Our target was a sensor domain-containing protein from Streptomyces: MNVFRTAAVTAATAVLTVASLSAATAAPAPAPAPEFLAAKELPASQTPWTASKVKEGVADDFCTGKIAPKSSSTYRTFRTELDTGAHQTVTVAATGAEAKALVGKLRSSVEDCLGKLKKEYPGLKGTSRYQGKVSVEEGAYVYSIDTADPKSGSDDIRLYSVGRDGKTVTVIGWGRLGDLDGTPLKGFKKTTRTAVAKLR

And we began with this 85-residue minibinder: DKKKKLKKKLAKELEKVYEKIKKLRKELFGIWYGGGPPPDDDFFFPFTAFPKDKKDYLEFFKLKRKLRKAVIELQKLLKEYKKLK

Predicted structure:
């Protein structure tokens, strides 16, 4: 049990020290470290999710992986036994204003990503859509990026969300082979809500 | 009987397709990572990623298509198998 409290002990000559009394006003408890999504909190899938250990740095992702500072970020990756994967990066900014700015940069990177993908891989086709805001803390913004490669016949669908609680920012990526049809958008929004709520 | 025989056939087909999926995932990982072992036991590869080297783009994406087809087949077989329980 993690209980943070400040106890003041009044020393008396007769060693009538009352441990943990009491008299001291507690300093504010340290904020708990941000929690990450557990595997069971990812959108439902036919096979179980497996989660990695939490690692230092930023999750590797073409759209989101070069925005948050590595030195103040940690991440976790997830996969199923089939063709679905996910990742979560959590970044603790120095201030709420810096966290808000980071959310803006992450949102812009996702919004611009399809264009960057098409420049990097000529002939790639796709659609990028804003999928709405999730009402949790300072909000979380959800996007889909659907790509198709005509040369190979391969399709990818990616979901992203970016959210914040105070000075802590999270970005979540979810990806599967195939297209948007049958994609667990409602489940991903629920996952996003859970992730942002756990940042406390 | 007929139901038990079909269930055994579907179980064999499920196993075959699952082994194909595992093989395809290994091939995709090899191209993406450059053929070396993963850095640790819980290293995960996002299948919506792009290959490390652009020259491998077409091979990588053709394998992704094969993987997706195998996953769809597995899902169909799982639905049929579950109906027999």
């Amino acid at each position: 049990m993690n209980v943070f409290r400040t106890a003041a002990v009044t020393a008396a000559t007769a060693v009538l020290t009352v441990a943990s009394l009491s008299a001291a006003t507690a300093a504010p408890a340290p904020a708990p470290a941000p929690e990450f999504l557990a595997a069971k909190e990812l959108p439902a899938s036919q096979t179980p999710w497996t989660a990695s250990k939490v690692k230092e740095g930023v999750a590797d992702d073409f759209c989101t992986g070069k925005i948050a500072p590595k030195s103040s970020s940690t991440y976790r990756t997830f996969r199923t036994e089939l063709d679905t994967g996910a990742h979560q990066t959590v970044t603790v900014a120095a201030t709420g204003a810096e966290a808000k700015a980071l959310v803006g940069k992450l949102r812009s990177s996702v919004e611009d990503c399809l264009g960057k993908l098409k420049k990097e891989y000529p002939g790639l086709k796709g659609t990028s859509r804003y999928q709405g805001k999730v009402s949790v803390e300072e909000g979380a913004y959800v996007y889909s990026i659907d790509t198709a490669d005509p040369k190979s016949g391969s399709d990818d669908i990616r979901l992203y969300s970016v959210g914040r609680d105070g000075k802590t920012v999270t970005v979540i990526g979810w990806g599967r082979l195939g297209d948007l049809d049958g994609t667990p958008l409602k489940g991903f929004k629920k996952t996003t809500r859970t992730a942002v709520a756990k940042l406390r | 009987d007929k139901k038990k025989k079909l269930k055994k056939k579907l179980a064999k087909e499920l196993e075959k397709v699952y082994e194909k999926i595992k093989k395809l995932r290994k091939e995709l990982f090899g191209i993406w990572y450059g053929g070396g072992p993963p850095p640790d036991d819980d290293f995960f590869f996002p299948f919506t990623a792009f290959p490390k080297d652009k020259k491998d783009y077409l091979e990588f994406f053709k394998l992704k298509r094969k993987l997706r087809k195998a996953v769809i087949e597995l899902q169909k077989l799982l639905k049929e198998y579950k109906k027999l329980k």

Nothing was measured in a lab: the structures were predicted, and each effect was judged from the computed interface.

Picture the site first. The binder had two helices joined by a long loop. Its first helix met target Glu81 and Leu82, while its loop lay across the target's strands. Its second helix ran from target Glu120 and Tyr121, past Asp156 and Leu177, to Asp83 and Leu82. Each variant was compared with the best design so far, which I'll call the template.

## Variant 1: position 71

Val71Ser, in the binder's second helix, ranked far worse. The valine had rested against target Leu82 and Asp83. Serine made a hydrogen bond to Asp83 but let go of Leu82, so in this setting a polar bond was apparently poor payment for lost nonpolar packing.

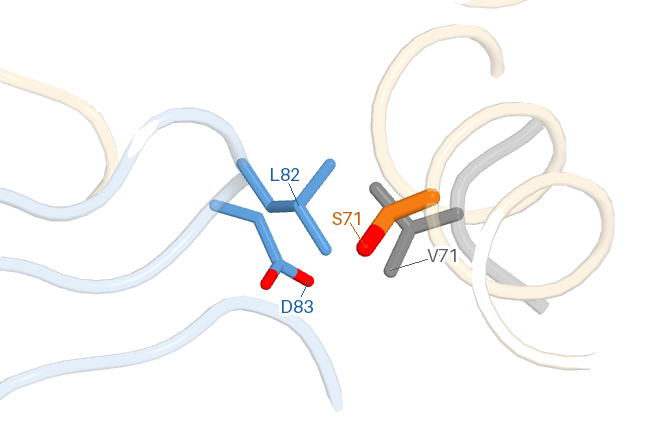
Val71Ser beside target Leu82 and Asp83, with the old side chain gray, the new one orange and target residues blue. Throughout, dashed lines are the polar contacts of just the one model drawn; the discussion ignores those that don't recur across predictions.

## Variant 2: positions 67 and 68

With Leu67Ile and Arg68Ala, the modelled interface deteriorated sharply. Arginine had formed a salt bridge with target Asp83 and a hydrogen bond to the backbone of target Leu177. Alanine could make neither, and isoleucine lost touch with Asp83 too, so either substitution could have contributed.

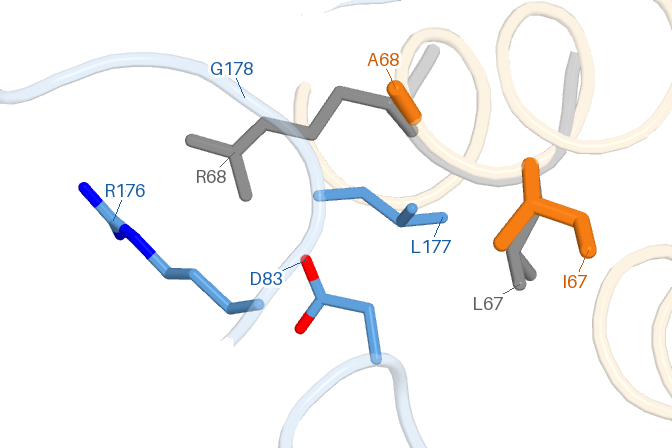
Leu67Ile and Arg68Ala with target Asp83, Arg176, Leu177 and Gly178.

## Variant 3: positions 64 and 68

Lys64Leu with Arg68Glu ranked far worse, and the binder could not be placed reliably. In the template, these two positive side chains had paired with target Asp156 and Asp83, respectively. Removing one charge and reversing the other plausibly spoiled that match.

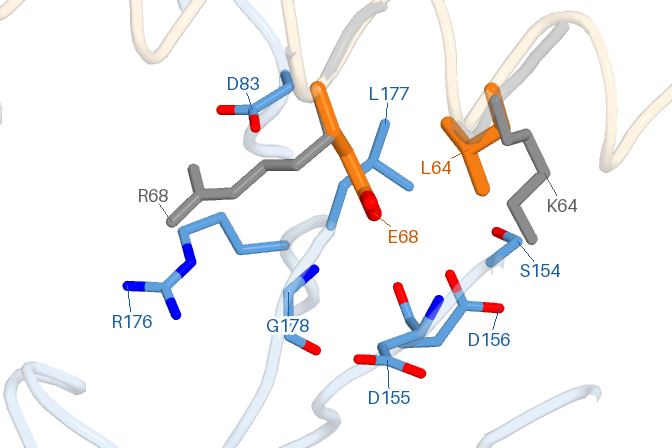
Lys64Leu and Arg68Glu, laid onto the template's pose, near target Asp83, Asp156 and Leu177.

## Variant 4: positions 67 and 75

Next came Leu67Phe and Gln75Asn, which ranked worse. The ring added contact with target Leu82, but the shorter asparagine lost the hydrogen bond to target Gln46. The first helix also lost packing against target Glu81, and together these losses may have outweighed the gain.

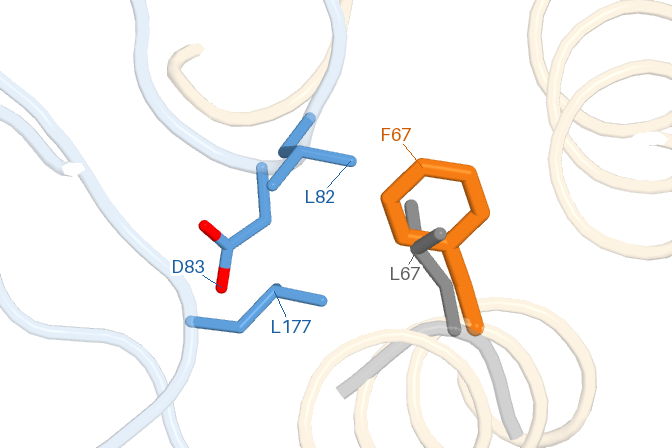
Leu67Phe among target Leu82, Asp83 and Leu177.

## Variant 5: positions 61 and 62

The modelled interface deteriorated with Phe61Ile and Lys62Arg. Phenylalanine had lain against target Asp149 and Ser154, whereas isoleucine met Ser152. Arginine gave up the lysine's contact with that same serine and found no lasting partner. We can't tell which change mattered more.

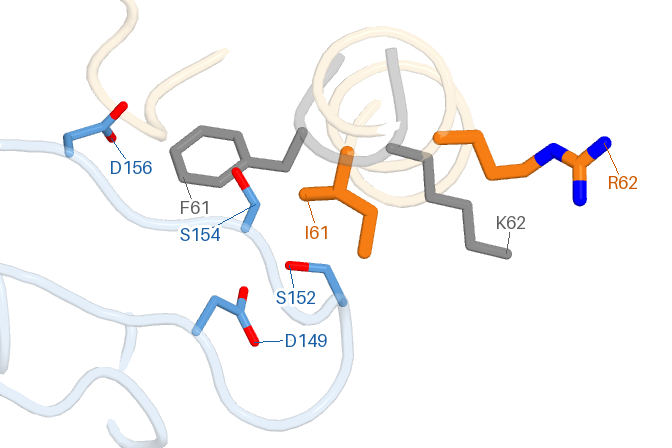
Phe61Ile and Lys62Arg near target Asp149, Ser152 and Ser154.

## Variant 6: position 25

Over in the first helix, Arg25Lys left the ranking about level. Lysine kept hydrogen bonds to the target backbone at Glu81 and Leu82, losing the one at Thr80. Another long hydrogen-bond donor seemed sufficient here, though the template kept its arginine.

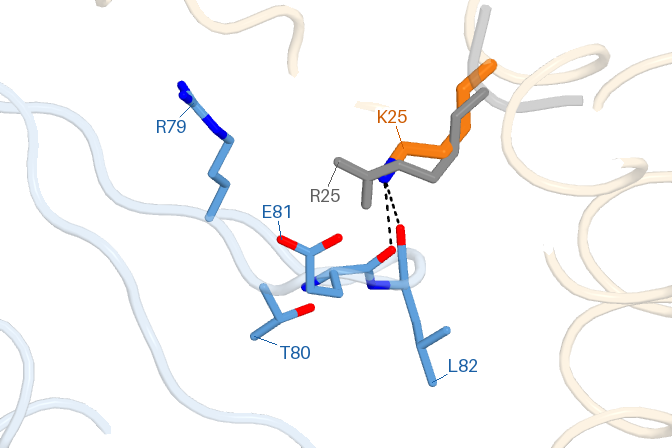
Arg25Lys alongside target Arg79, Thr80, Glu81 and Leu82.

## Variant 7: position 54

Lys54Tyr, early in the second helix, ranked worse. Lysine had held target Glu120 through a salt bridge and a backbone hydrogen bond, while also touching Tyr121. The uncharged tyrosine merely grazed target Lys151, which suggested that those lost contacts had been useful.

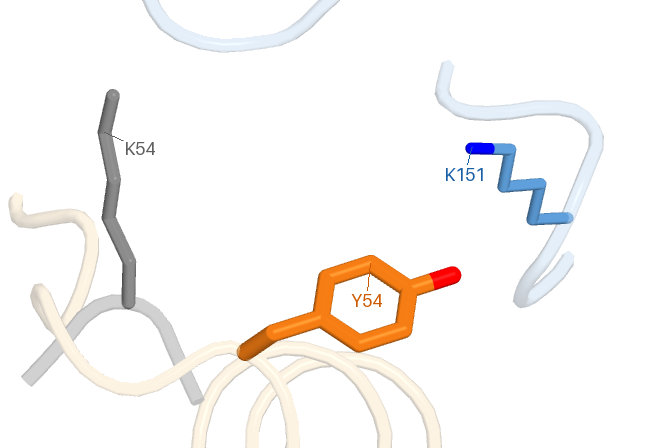
Lys54Tyr near target Lys151, with the old binder laid onto the new pose.

## Variant 8: position 68

Arg68Phe ranked far worse. Notice that the ring still lay against target Leu177 and Gly178, but the salt bridge to Asp83 and the bond to the Leu177 backbone were gone. This single substitution pointed to arginine's polar end as the part that packing could not replace.

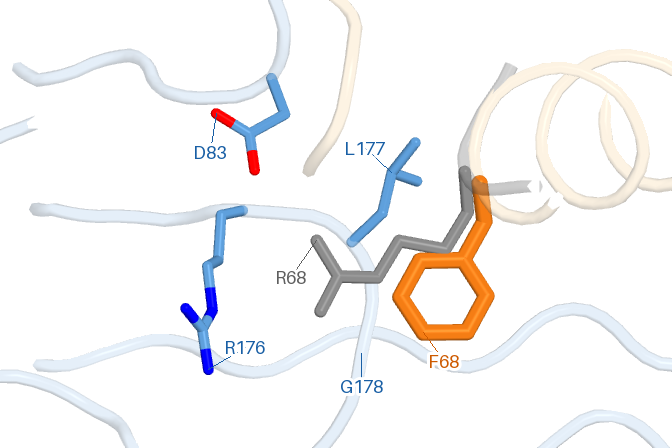
Arg68Phe with target Asp83, Arg176, Leu177 and Gly178.

## Variant 9: position 46

With Pro46Gln, in the binder's loop, the modelled interface improved, and this became the template. Proline had made no consistent contact. Glutamine settled against target strand residues Gly85, Ala86 and His87 and hydrogen-bonded to the Ala86 backbone. Its reach and amide group probably helped, and removing proline may also have let the loop adjust.

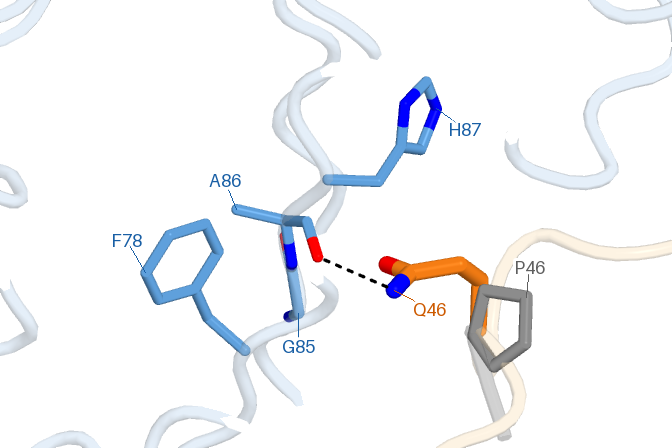
Pro46Gln beside target Phe78, Gly85, Ala86 and His87.

## Variant 10: positions 58 and 62

Leu58Phe and Lys62Met ranked about the same as the new template and were not kept. Position 58 still touched target Lys151 and Ser152, and position 62 still touched that serine. This target loop seemed to offer little extra to a larger ring or an uncharged chain.

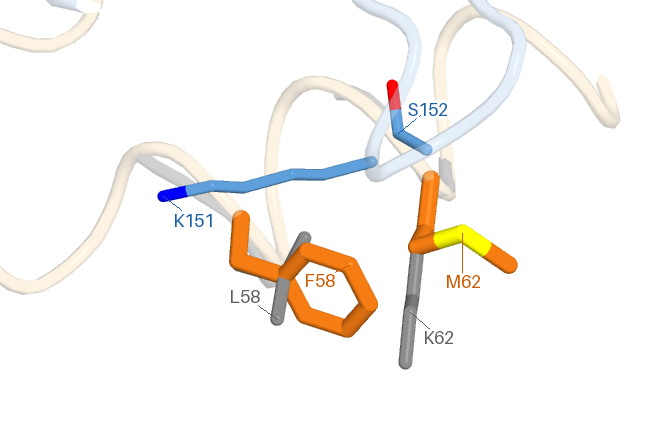
Leu58Phe and Lys62Met by target Lys151 and Ser152.

## Variant 11: positions 54 and 67

Combining Lys54Glu with Leu67Phe made the modelled interface deteriorate severely. No dependable binding arrangement emerged, so we have to reason from the template. Glutamate would have put a negative charge near target Glu120, the lysine's former partner. Repulsion was a plausible cause, although the bulkier residue at 67 may have shared the blame.

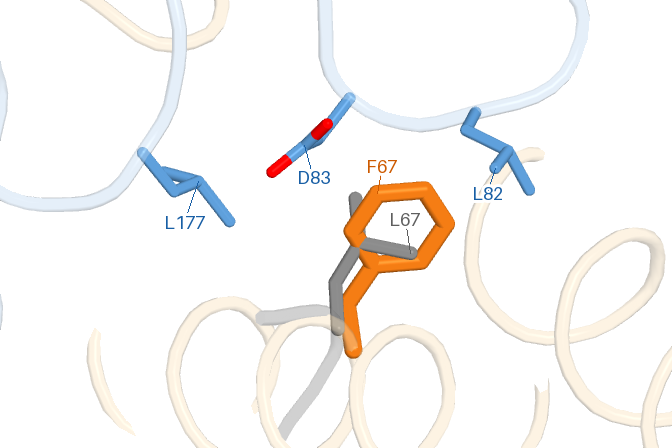
Leu67Phe with target Leu82, Asp83 and Leu177.

## Variant 12: position 64

On its own, Lys64Ser ranked far worse and left the binder's placement uncertain. Lysine had offered a charged tip to target Asp156 and a long stem to target Leu177. Serine, short and neutral, presumably could do neither job.

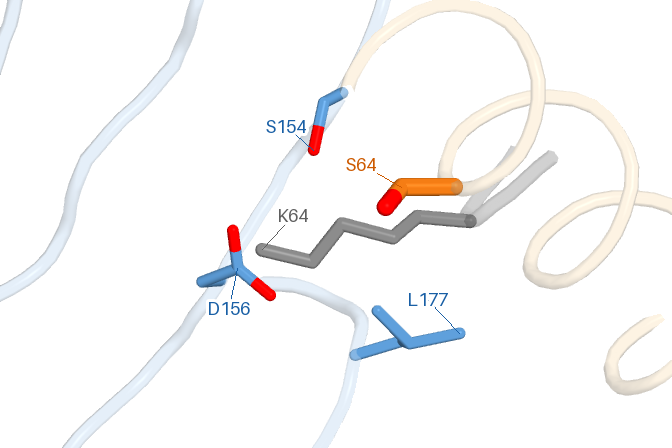
Lys64Ser near target Ser154, Asp156 and Leu177.

## Variant 13: positions 71 and 74

Val71Ser together with Leu74Phe ranked better, and both joined Pro46Gln in the template. Serine again lost target Leu82, but phenylalanine kept position 74 against that leucine and also reached target Phe4. Binder Gln75 picked up Leu82 as well.

Remember that Val71Ser alone had ranked far worse. The wider nonpolar contact may have compensated, but Leu74Phe was never tried alone, and the template had changed in between, so the credit stayed with the pair.

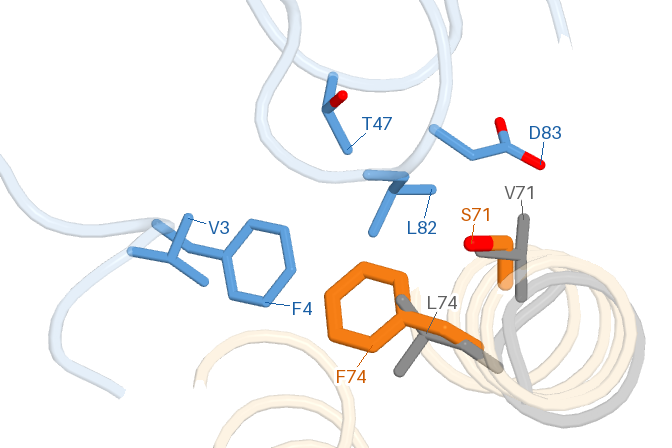
Val71Ser and Leu74Phe with target Val3, Phe4, Leu82 and Asp83.

## Variant 14: positions 57 and 61

The ranking hardly moved with Tyr57Phe and Phe61Gln, so the template stood. Without its hydroxyl, the ring at 57 lost a hydrogen bond to target Asp149 but still rested on that residue and target Tyr121. Glutamine at 61 made only glancing contacts. Apparently neither the hydroxyl at 57 nor the ring at 61 was essential.

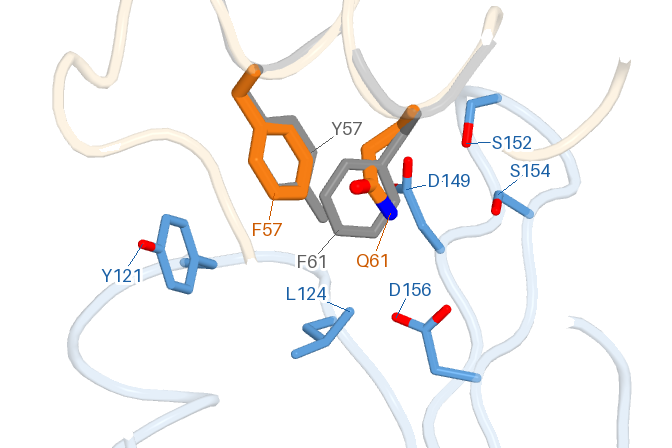
Tyr57Phe and Phe61Gln near target Tyr121, Asp149, Ser152 and Ser154.

## Variant 15: position 65

Arg65Lys left the modelled interface essentially as good as before, and was not adopted. Lysine stayed against target Gly153 and Ser154 but lacked arginine's hydrogen bond to the target backbone at Ser152. That bond appeared to contribute little.

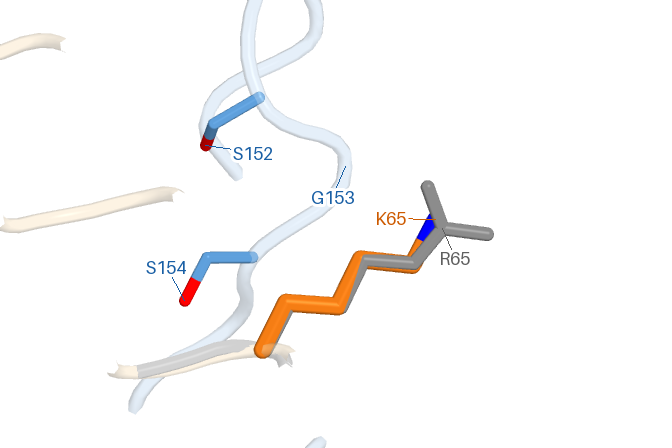
Arg65Lys beside target Ser152, Gly153 and Ser154.

## Variant 16: position 61

Phe61Gln by itself ranked about the same, and phenylalanine stayed. The ring's packing against target Asp149 and Ser154 gave way to light brushes with those residues and Ser152. The contacts did not explain why this cost so little, though an amide may have suited such polar surroundings.

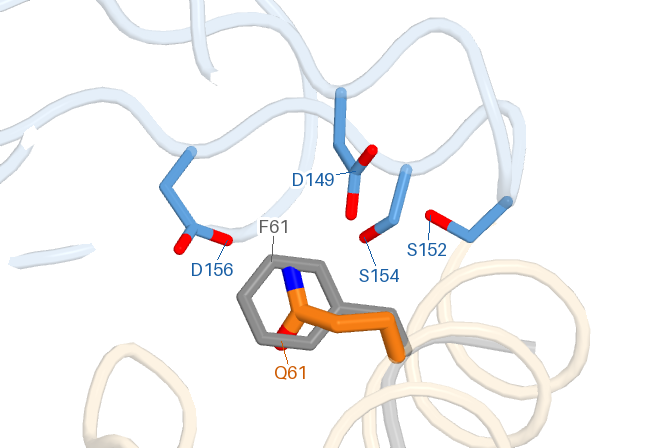
Phe61Gln with target Asp149, Ser152, Ser154 and Asp156.

So the best design carried Pro46Gln, Val71Ser and Leu74Phe. It ranked far better than the start, with a confidently predicted interface, and this was its sequence: DKKKKLKKKLAKELEKVYEKIKKLRKELFGIWYGGGPPPDDDFFFQFTAFPKDKKDYLEFFKLKRKLRKASIEFQKLLKEYKKLK

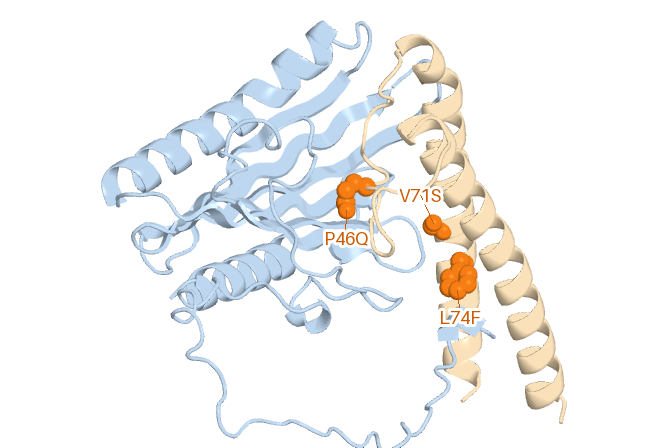
The final complex, with the target pale blue, the binder pale orange and the Pro46Gln, Val71Ser and Leu74Phe side chains as orange spheres.

What, then, did this target want from a binder? Above all, the predictions favored long, positive side chains along the second helix: binder Lys64 facing target Asp156, Arg68 facing target Asp83, and Lys54 facing target Glu120. Every variant that removed or reversed one of those charges ranked worse, usually far worse.

They also favored glutamine at binder position 46, reaching the target's strand backbone, and phenylalanine at 74, against target Phe4 and Leu82, in combination with serine at 71. Binder positions 25 and 65 accepted lysine for arginine, and 61 accepted glutamine.

Besides losing those three charges, the predictions argued against serine at 71 without the accompanying changes. More tentatively, they favored leaving binder Leu67 against target Asp83 and Leu177: every variant that replaced it ranked worse, although each carried a second substitution too.